The target is L-ribulose-5-phosphate 4-epimerase from Actinomycetes.

Target sequence: MYREMPEVGGVVHTHSTYAVAWASRGEPIPCVITGMADEFGGEIPIGPFAVIGDDTIGRGIVETLRGHRSRAVLMQNHGPFTIGKDAKDAVKAAVMVEDVARSIHIARQLGDPLPIPQEKIDSLFDRYQNVYGQATDARR

Starting minibinder sequence: QLPLYITIIVFLPGGYEAEVDIYLDYFGDYDVYVEKEYEDDYITVTVYVYDAYGNVVKVVTVRVRRRR

Predicted starting complex, target first:
Amino acid sequence: MYREMPEVGGVVHTHSTYAVAWASRGEPIPCVITGMADEFGGEIPIGPFAVIGDDTIGRGIVETLRGHRSRAVLMQNHGPFTIGKDAKDAVKAAVMVEDVARSIHIARQLGDPLPIPQEKIDSLFDRYQNVYGQATDARR
Amino acid sequence: QLPLYITIIVFLPGGYEAEVDIYLDYFGDYDVYVEKEYEDDYITVTVYVYDAYGNVVKVVTVRVRRRR
């Protein structure tokens, strides 16, 4: 079932190095940085590989993220995709994806990153949306 | 630092999409601005890309033909 998501005005795909590396492993980026909890509300998931058609890539990404609070997904063997209310918002998310992908890669070379309890992730995400984010609005 | 290739998909009224492919010299803290101009037969989409210093580093224009 395709349903419009009027709050989404843009999709961004990049070939940024660290995010592509995670996507190539088929591994979600774990939420172990509080800024990531703020921005994405959890891990950056791995999406289905064969969802994207050749003339509706943007809609395929929106549909993949339907029901997820993350605005980013790693498409296995492709790389990161982000959504936003406009292109500016989606690019901002794409920059953040690469930043956390790099930081967490480095952290794993030093040892296992310390987990953030899910209840704290939820609290950080909710506060960020209430202070800095816009209320959910169907307008484009 | 390796070059950054960015694809920006802008959703347009009527179910159309504008796909804008941008090649950048390096990964950085970029910002974008999108200008849309609506005409009878086309939607013209211009994407301005700014670097962290506020300089425009790319301007890319695409046209999406629409049918009525």
């Amino acid at each position: 079932m395709y349903r419009e998501m009027p709050e989404v005005g843009g999709v961004v795909h990049t070939h940024s190095t660290y995010a592509v590396a995670w996507a190539s492993r088929g591994e979600p980026i774990p939420c172990v940085i509080t800024g990531m909890a703020d921005e994405f509300g959890g891990e950056i998931p791995i999406g289905p590989f064969a969802v994207i058609g050749d003339d509706t890539i943007g809609r395929g990404i929106v549909e993949t993220l339907r029901g997820h609070r993350s605005r980013a997904v790693l498409m296995q063997n492709h790389g990161p995709f982000t959504i936003g209310k406009d292109a500016k918002d989606a690019v901002k998310a794409a920059v953040m994806v690469e930043d956390v992908a790099r930081s967490i890669h480095i952290a794993r070379q030093l040892g296992d990153p310390l987990p953030i309890p899910q209840e704290k992730i939820d609290s950080l995400f909710d506060r960020y949306q209430n202070v800095y984010g816009q209320a959910t609005d169907a307008r484009r | 630092q390796l070059p950054l290739y960015i694809t920006i998909i802008v959703f347009l009224p009527g179910g159309y999409e504008a796909e804008v492919d941008i090649y950048l010299d390096y990964f950085g803290d970029y910002d974008v601005y999108v200008e849309k101009e609506y005409e009878d037969d086309y939607i013209t989409v211009t994407v301005y890309v700014y670097d962290a210093y506020g300089n425009v580093v790319k301007v890319v224009t695409v046209r999406v033909r629409r049918r009525r």

All structures and mutation effects described here are computed predictions, not measurements.

## Trial 1: T7I, F27N, V34M

The starting binder is the first template, the best design so far. Its Thr7 pairs backbones with target His13, Phe27 rests against target Ser16, Val95 and Glu98, and Val34 grazes target Ala87. What do T7I, F27N and V34M do together?

Prediction: Predicted binding is weaker. Ile7 and Met34 pack against target His13 and Ala87 respectively, but Asn27 hardly reaches the target. Losing the aromatic ring may outweigh those gains.

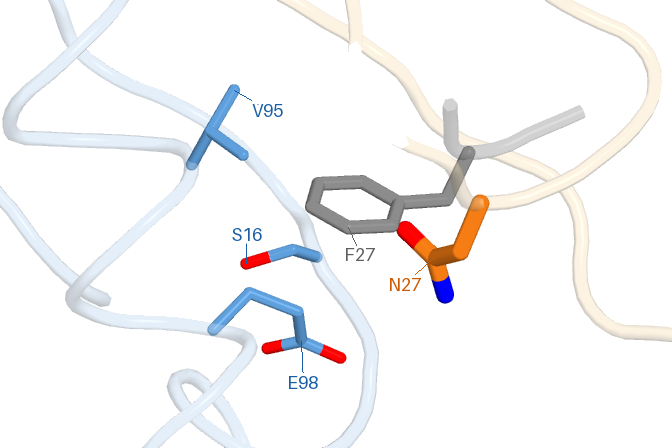
F27N, with the old side chain gray, the new one orange, and target Ser16, Val95 and Glu98 blue. In every panel, a dashed line is a polar contact in that particular model; a bond that most other predictions lack is treated as absent in the text.

## Trial 2: F27K

Binder Phe27 sits in a loop, touching target Glu98 as well as Ser16 and Val95. Does F27K suit this site?

Prediction: The mutation is predicted to be very harmful. No reliable binding arrangement emerges, suggesting that a positive charge cannot replace the ring's packing.

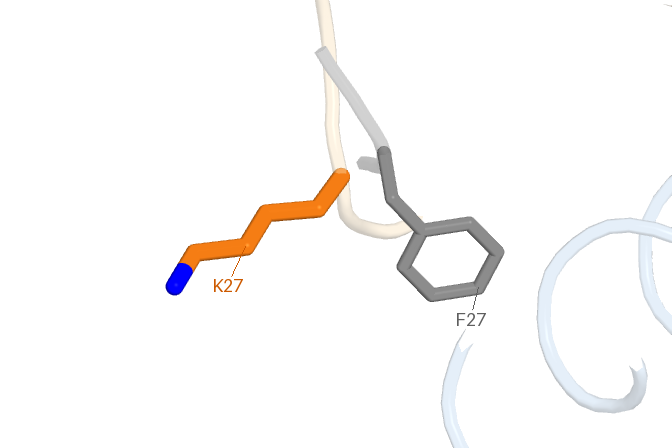
F27K, with the old and new binders superimposed.

## Trial 3: V10I

Val10, in the binder's first strand, only brushes target Gly9 and Ala87. What does the extra carbon of V10I do?

Prediction: Predicted binding is stronger, and V10I enters the template. Ile10 makes the same light contacts, so they do not explain the gain.

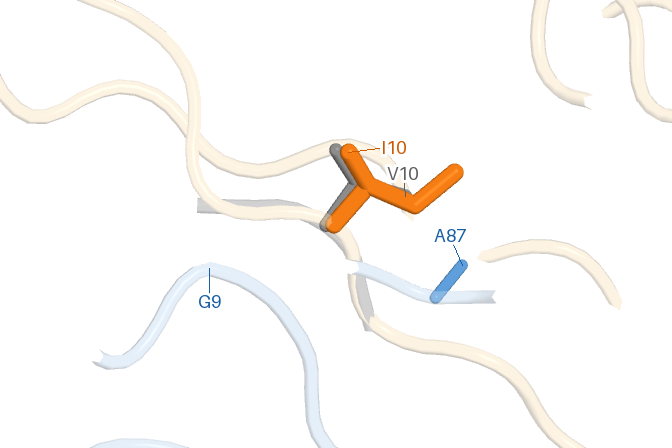
V10I beside target Gly9 and Ala87.

## Trial 4: I8S, V32A

Binder Ile8 contacts target Val12 and Val91, while Val32, in the binder's third strand, meets Ala87, Lys88 and Val91 on a target helix. What follows from I8S and V32A?

Prediction: Predicted binding is much weaker, and the binder cannot be placed with confidence. Both mutations remove nonpolar bulk around target Val91, a likely cause, though their effects are not separated.

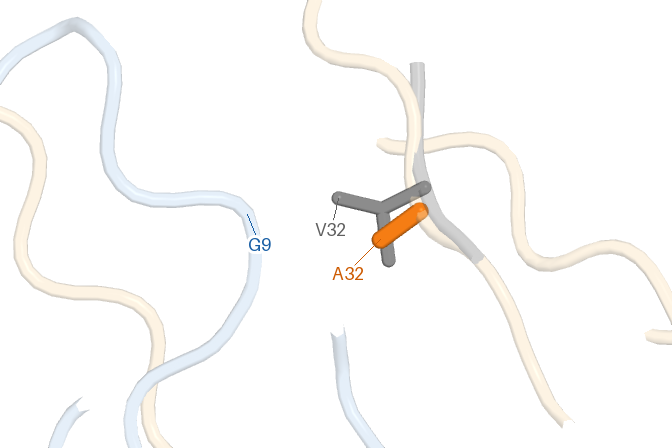
V32A on superimposed binders, with target Gly9.

## Trial 5: L4F, I9N, F27Y

Binder Leu4 touches target Ser16, Ile9 packs and pairs backbones with target Val11, and Phe27 covers target Ser16, Val95 and Glu98. How do L4F, I9N and F27Y fare?

Prediction: The combination is predicted to be very harmful, and the binder shifts. Phe4 adds target Thr14, while Asn9 keeps only its backbone bond. Tyr27 trades target Ser16 for Asp99 and hydrogen-bonds to the Val95 backbone. Lost packing at position 9 or the added hydroxyl could be responsible.

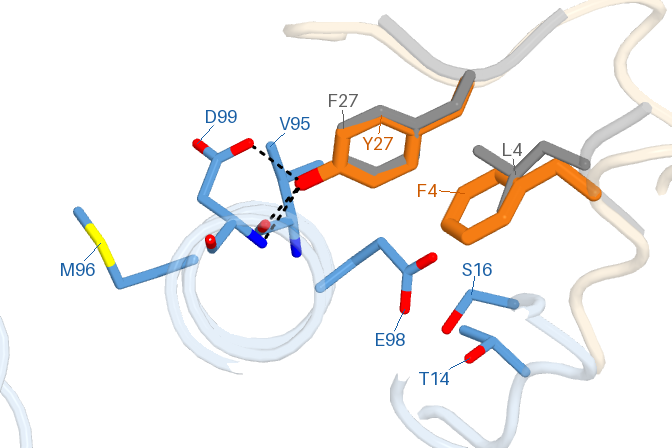
F27Y and L4F with target Thr14, Ser16, Val95, Glu98 and Asp99.

## Trial 6: I6L, G28E

Binder Ile6 lies against target Thr14, and the binder's loop residue Gly28 skims target Val95. Do I6L and G28E matter?

Prediction: They are predicted to be harmless, but bring no gain and are not kept. Leu6 and Glu28 make the same contacts as their predecessors, which probably explains the tolerance.

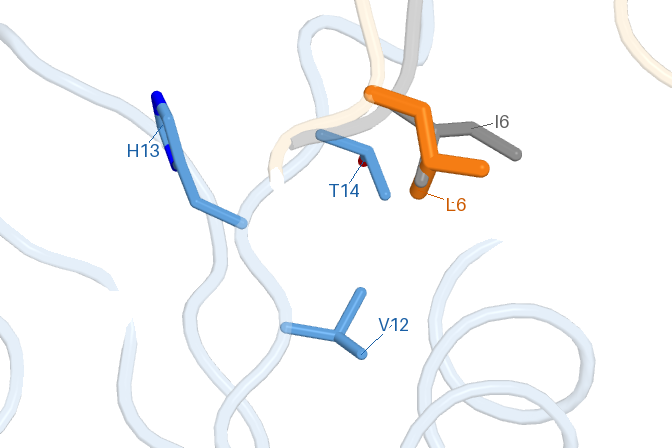
I6L beside target Val12, His13 and Thr14.

## Trial 7: D31G

Binder Asp31 leans on target Lys88 and forms a salt bridge with it. What happens when D31G removes the side chain?

Prediction: Predicted binding is about the same, and the template stands. Gly31 just reaches target Val91, and binder Ile10 settles against target Ala87. The bridge may contribute little, or the new packing may compensate.

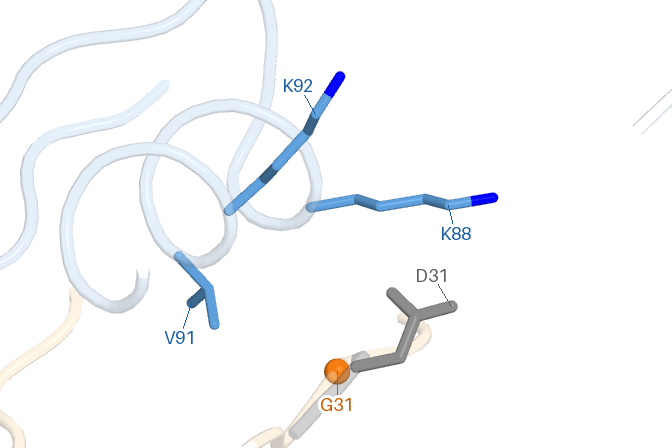
D31G with target Lys88, Val91 and Lys92.

## Trial 8: T7S, F11S, V32M

Binder Phe11 nestles among target Val8, Gly9, Val11, Gly58 and Val62. Binder Thr7 pairs with target His13, and Val32 meets the helix around target Val91. What is the effect of T7S, F11S and V32M?

Prediction: Predicted binding is far weaker, with no dependable placement of the binder. Removing the ring from its hydrophobic patch is a plausible cause, but the other mutations may contribute.

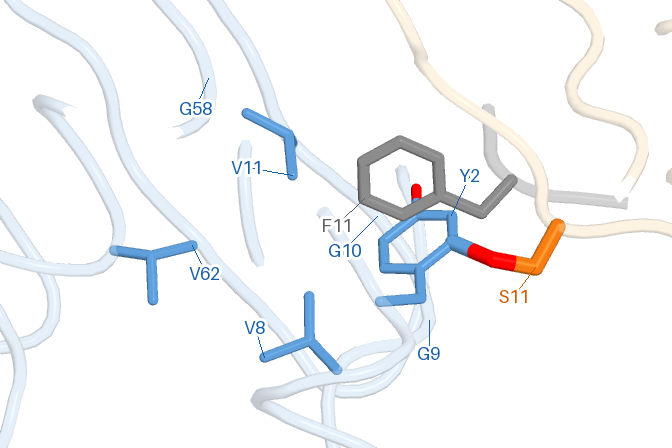
F11S with target Val8, Gly9, Val11, Gly58 and Val62.

## Trial 9: I6Q, F11V

Binder Ile6 touches target Thr14, and Phe11 covers that same patch while pairing backbones with target Gly9. How do I6Q and F11V compare with the template?

Prediction: This pair is predicted to be very harmful, leaving the binder's position uncertain. Valine is nonpolar but may be too short to replace the ring; polar Gln6 could also be costly.

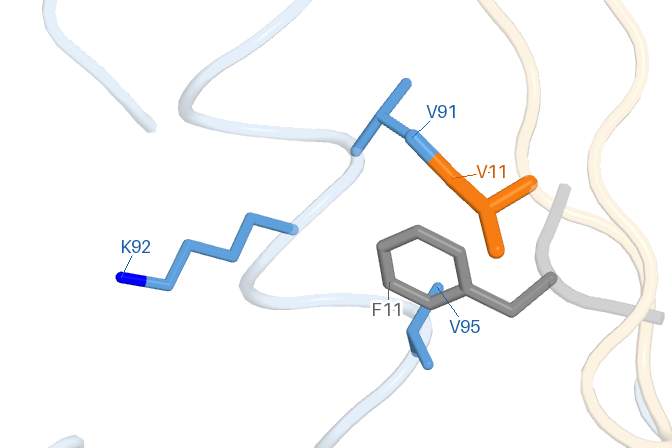
F11V on superimposed binders, with target Val91, Lys92 and Val95.

## Trial 10: L4F, I6M, Y33D

Binder Leu4 and Ile6 contact target Ser16 and Thr14 respectively, while binder Tyr33 has no consistent partner. What comes of L4F, I6M and Y33D?

Prediction: Together they are predicted to be helpful, and all join the template. Phe4 spans target Thr14, Ser16 and Val95, Met6 turns to target Val12 and Val91, and Asp33 forms a salt bridge with target Lys88. Broader packing and charge pairing may both help.

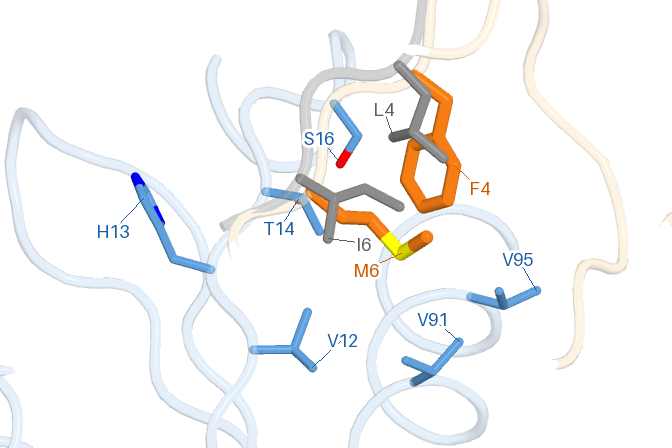
I6M and L4F with target Val12, Thr14, Ser16, Val91 and Val95.

## Trial 11: Y5P, D25E, K36V

Binder Tyr5 packs and pairs backbones with target His15; binder Asp25 and Lys36 make no lasting target contact. What do Y5P, D25E and K36V change?

Prediction: Predicted binding is much weaker. The binder sits differently, and none of the new residues holds a contact. Proline is the likeliest cause, since it lacks the backbone NH used in strand pairing.

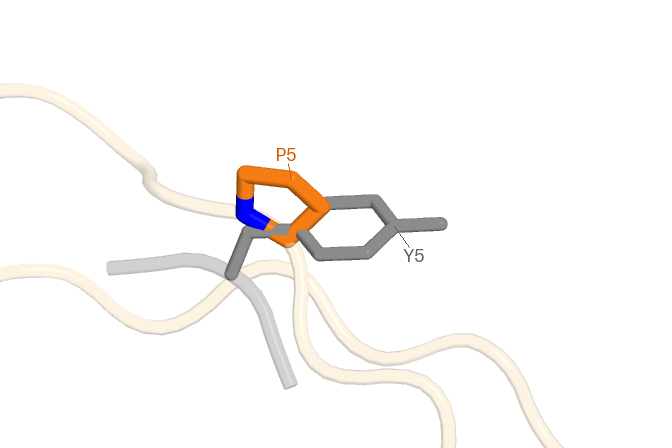
Y5P, with the old and new binders superimposed.

## Trial 12: I10K

Binder Ile10 makes only glancing contact with target Gly9 and Ala87. How does I10K fare?

Prediction: It is predicted to be very harmful. Lys10 grazes the same residues plus target Asp86, so the contacts offer little explanation. Partly burying a charge may be the cost.

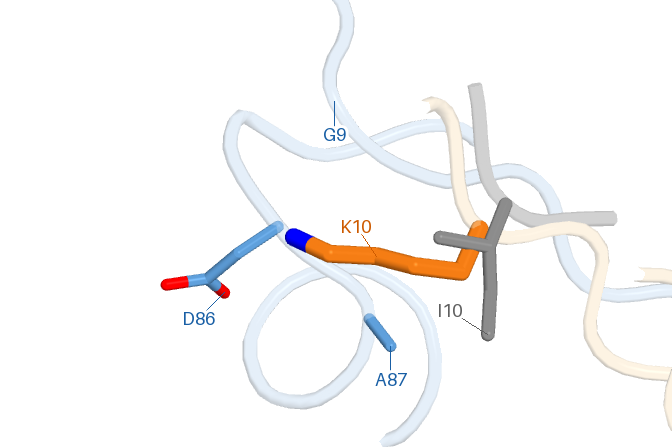
I10K near target Gly9, Asp86 and Ala87.

## Trial 13: M6I, T7L

Binder Met6 touches target Val12 and Val91, and Thr7 holds target His13 through the backbone alone. What results from M6I and T7L?

Prediction: Predicted binding is stronger, making this the template. Ile6 returns to target Thr14, and Leu7 adds packing against target His13. Binder Ile9 now rests on target Val11 and Gly58, and binder Glu17 forms a salt bridge with target Arg59. The strand may sit more snugly, though neither mutation is tested alone.

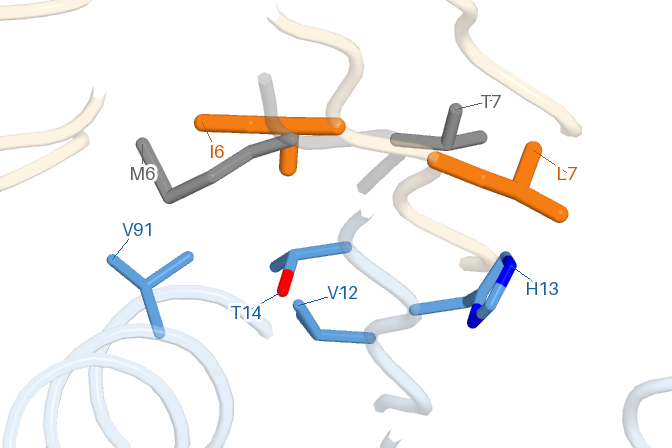
M6I and T7L with target Val12, His13, Thr14 and Val91.

## Trial 14: I9E, E17K, V32I

Binder Ile9 contacts target Val11 and Gly58, Glu17 in the second strand engages target Thr56 and Arg59, and Val32 meets target Ala87, Lys88 and Val91. What do I9E, E17K and V32I do?

Prediction: The set is predicted to be harmful. Ile32 preserves valine's contacts, but Glu9 keeps only its backbone bond, Lys17 disengages, and binder Phe11 loses target Gly58 and Val62. Reduced packing and repulsion from target Arg59 are plausible reasons.

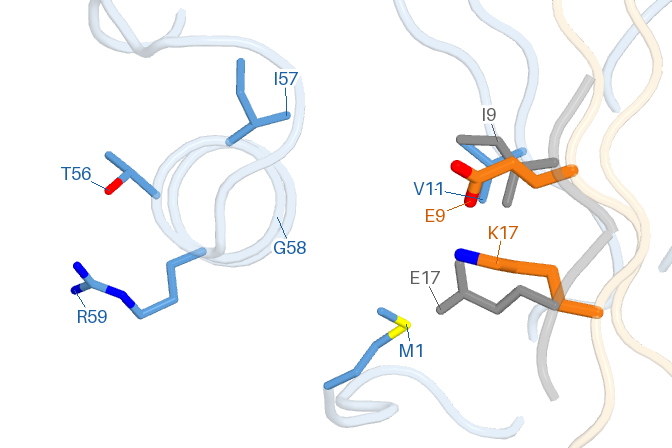
I9E and E17K with target Val11, Thr56, Gly58 and Arg59.

## Trial 15: V32Q, D33Q

Binder Val32 sits against target Ala87, Lys88 and Val91, its backbone bonded to Lys88, which also pairs with binder Asp33. How does this site respond to V32Q and D33Q?

Prediction: Predicted binding is far weaker. Gln32 retains only target Val91, and Gln33 has no stable partner. Losing both packing and charge pairing at target Lys88 probably accounts for it.

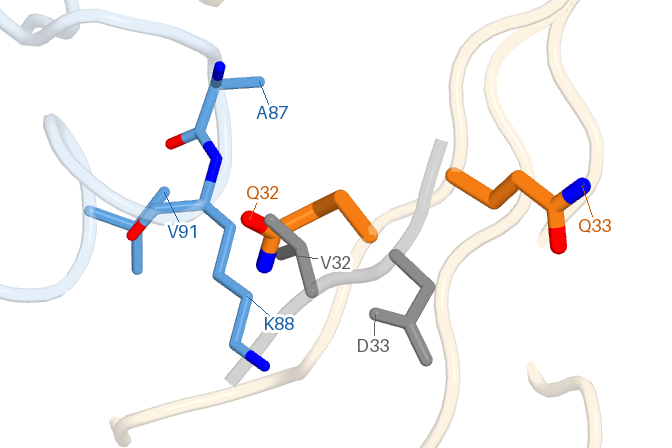
V32Q and D33Q with target Ala87, Lys88 and Val91.

## Trial 16: V32N

Binder Val32 presents a branched, nonpolar side chain to target Ala87, Lys88 and Val91. What does V32N do alone?

Prediction: It is predicted to be harmful. Asn32 hydrogen-bonds to the backbones of target Ala87 and Lys88 but stops packing against Lys88 and Val91. The new bonds apparently do not repay that loss.

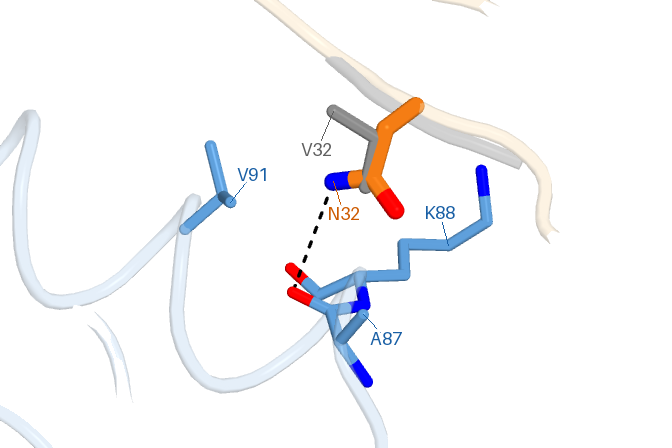
V32N beside target Ala87, Lys88 and Val91.

## Trial 17: I8M

Binder Ile8 reaches both Val12 on the target's strand and Val91 on its helix. How does I8M compare?

Prediction: Predicted binding is weaker. Met8 exchanges target Val91 for Ala87, and binder Ile6 and Ile9 lose packing. Isoleucine's branched shape may seat the strand better than flexible methionine.

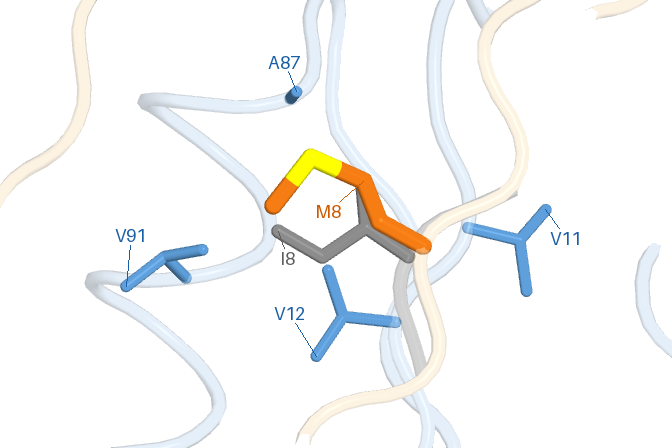
I8M with target Val11, Val12, Ala87 and Val91.

## Trial 18: I9Q

Binder Ile9 lies against target Val11 and Gly58 and pairs backbones with the former. What is the effect of I9Q?

Prediction: The mutation is predicted to be harmful. Gln9 keeps the pairing and hydrogen-bonds to the backbone of target Gly58, but loses the packing. Asparagine and glutamate also lose it, suggesting that this position needs a nonpolar side chain.

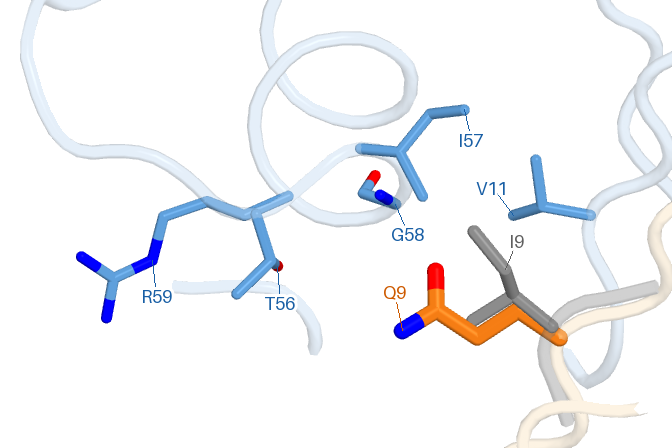
I9Q with target Val11, Thr56, Ile57, Gly58 and Arg59.

## The best design

The trial 13 template ranks highest. It carries L4F, T7L, V10I and Y33D, and its predicted binding is much stronger than the starting binder's, with a confidently modelled interface.

Final sequence: QLPFYILIIIFLPGGYEAEVDIYLDYFGDYDVDVEKEYEDDYITVTVYVYDAYGNVVKVVTVRVRRRR

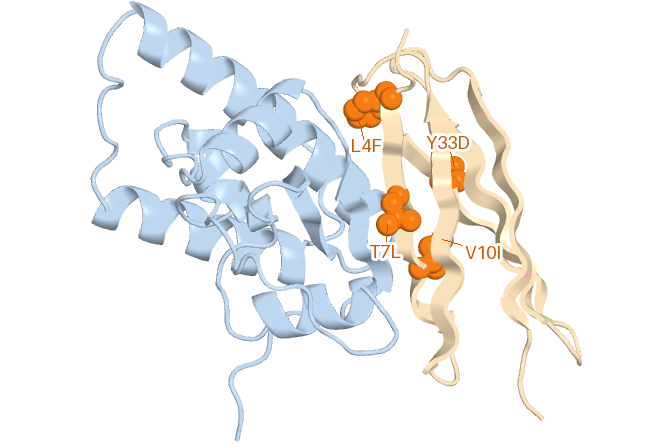
The final complex, with the target pale blue, the binder pale orange, and side chains that differ from the start as orange spheres.

## What this target wants

The predictions favor a binder strand whose positions 5, 7, 9 and 11 pair backbones with target His15, His13, Val11 and Gly9. Along it they favor nonpolar side chains: isoleucine at 8, 9 and 10, and phenylalanine at 11. Binder Phe4 and Leu7 appear useful, though only in combinations.

Against the target helix, the predictions favor phenylalanine at binder position 27 and a compact hydrophobic residue such as valine at 32. Acidic residues at 17 and 33 complement target Arg59 and Lys88, although neither is tested alone. Binder positions 6, 28 and 31 tolerate some change.

The predictions argue against proline in the pairing strand and against polar or charged replacements at binder positions 8 to 11, 27 and 32, even when these offer new hydrogen bonds.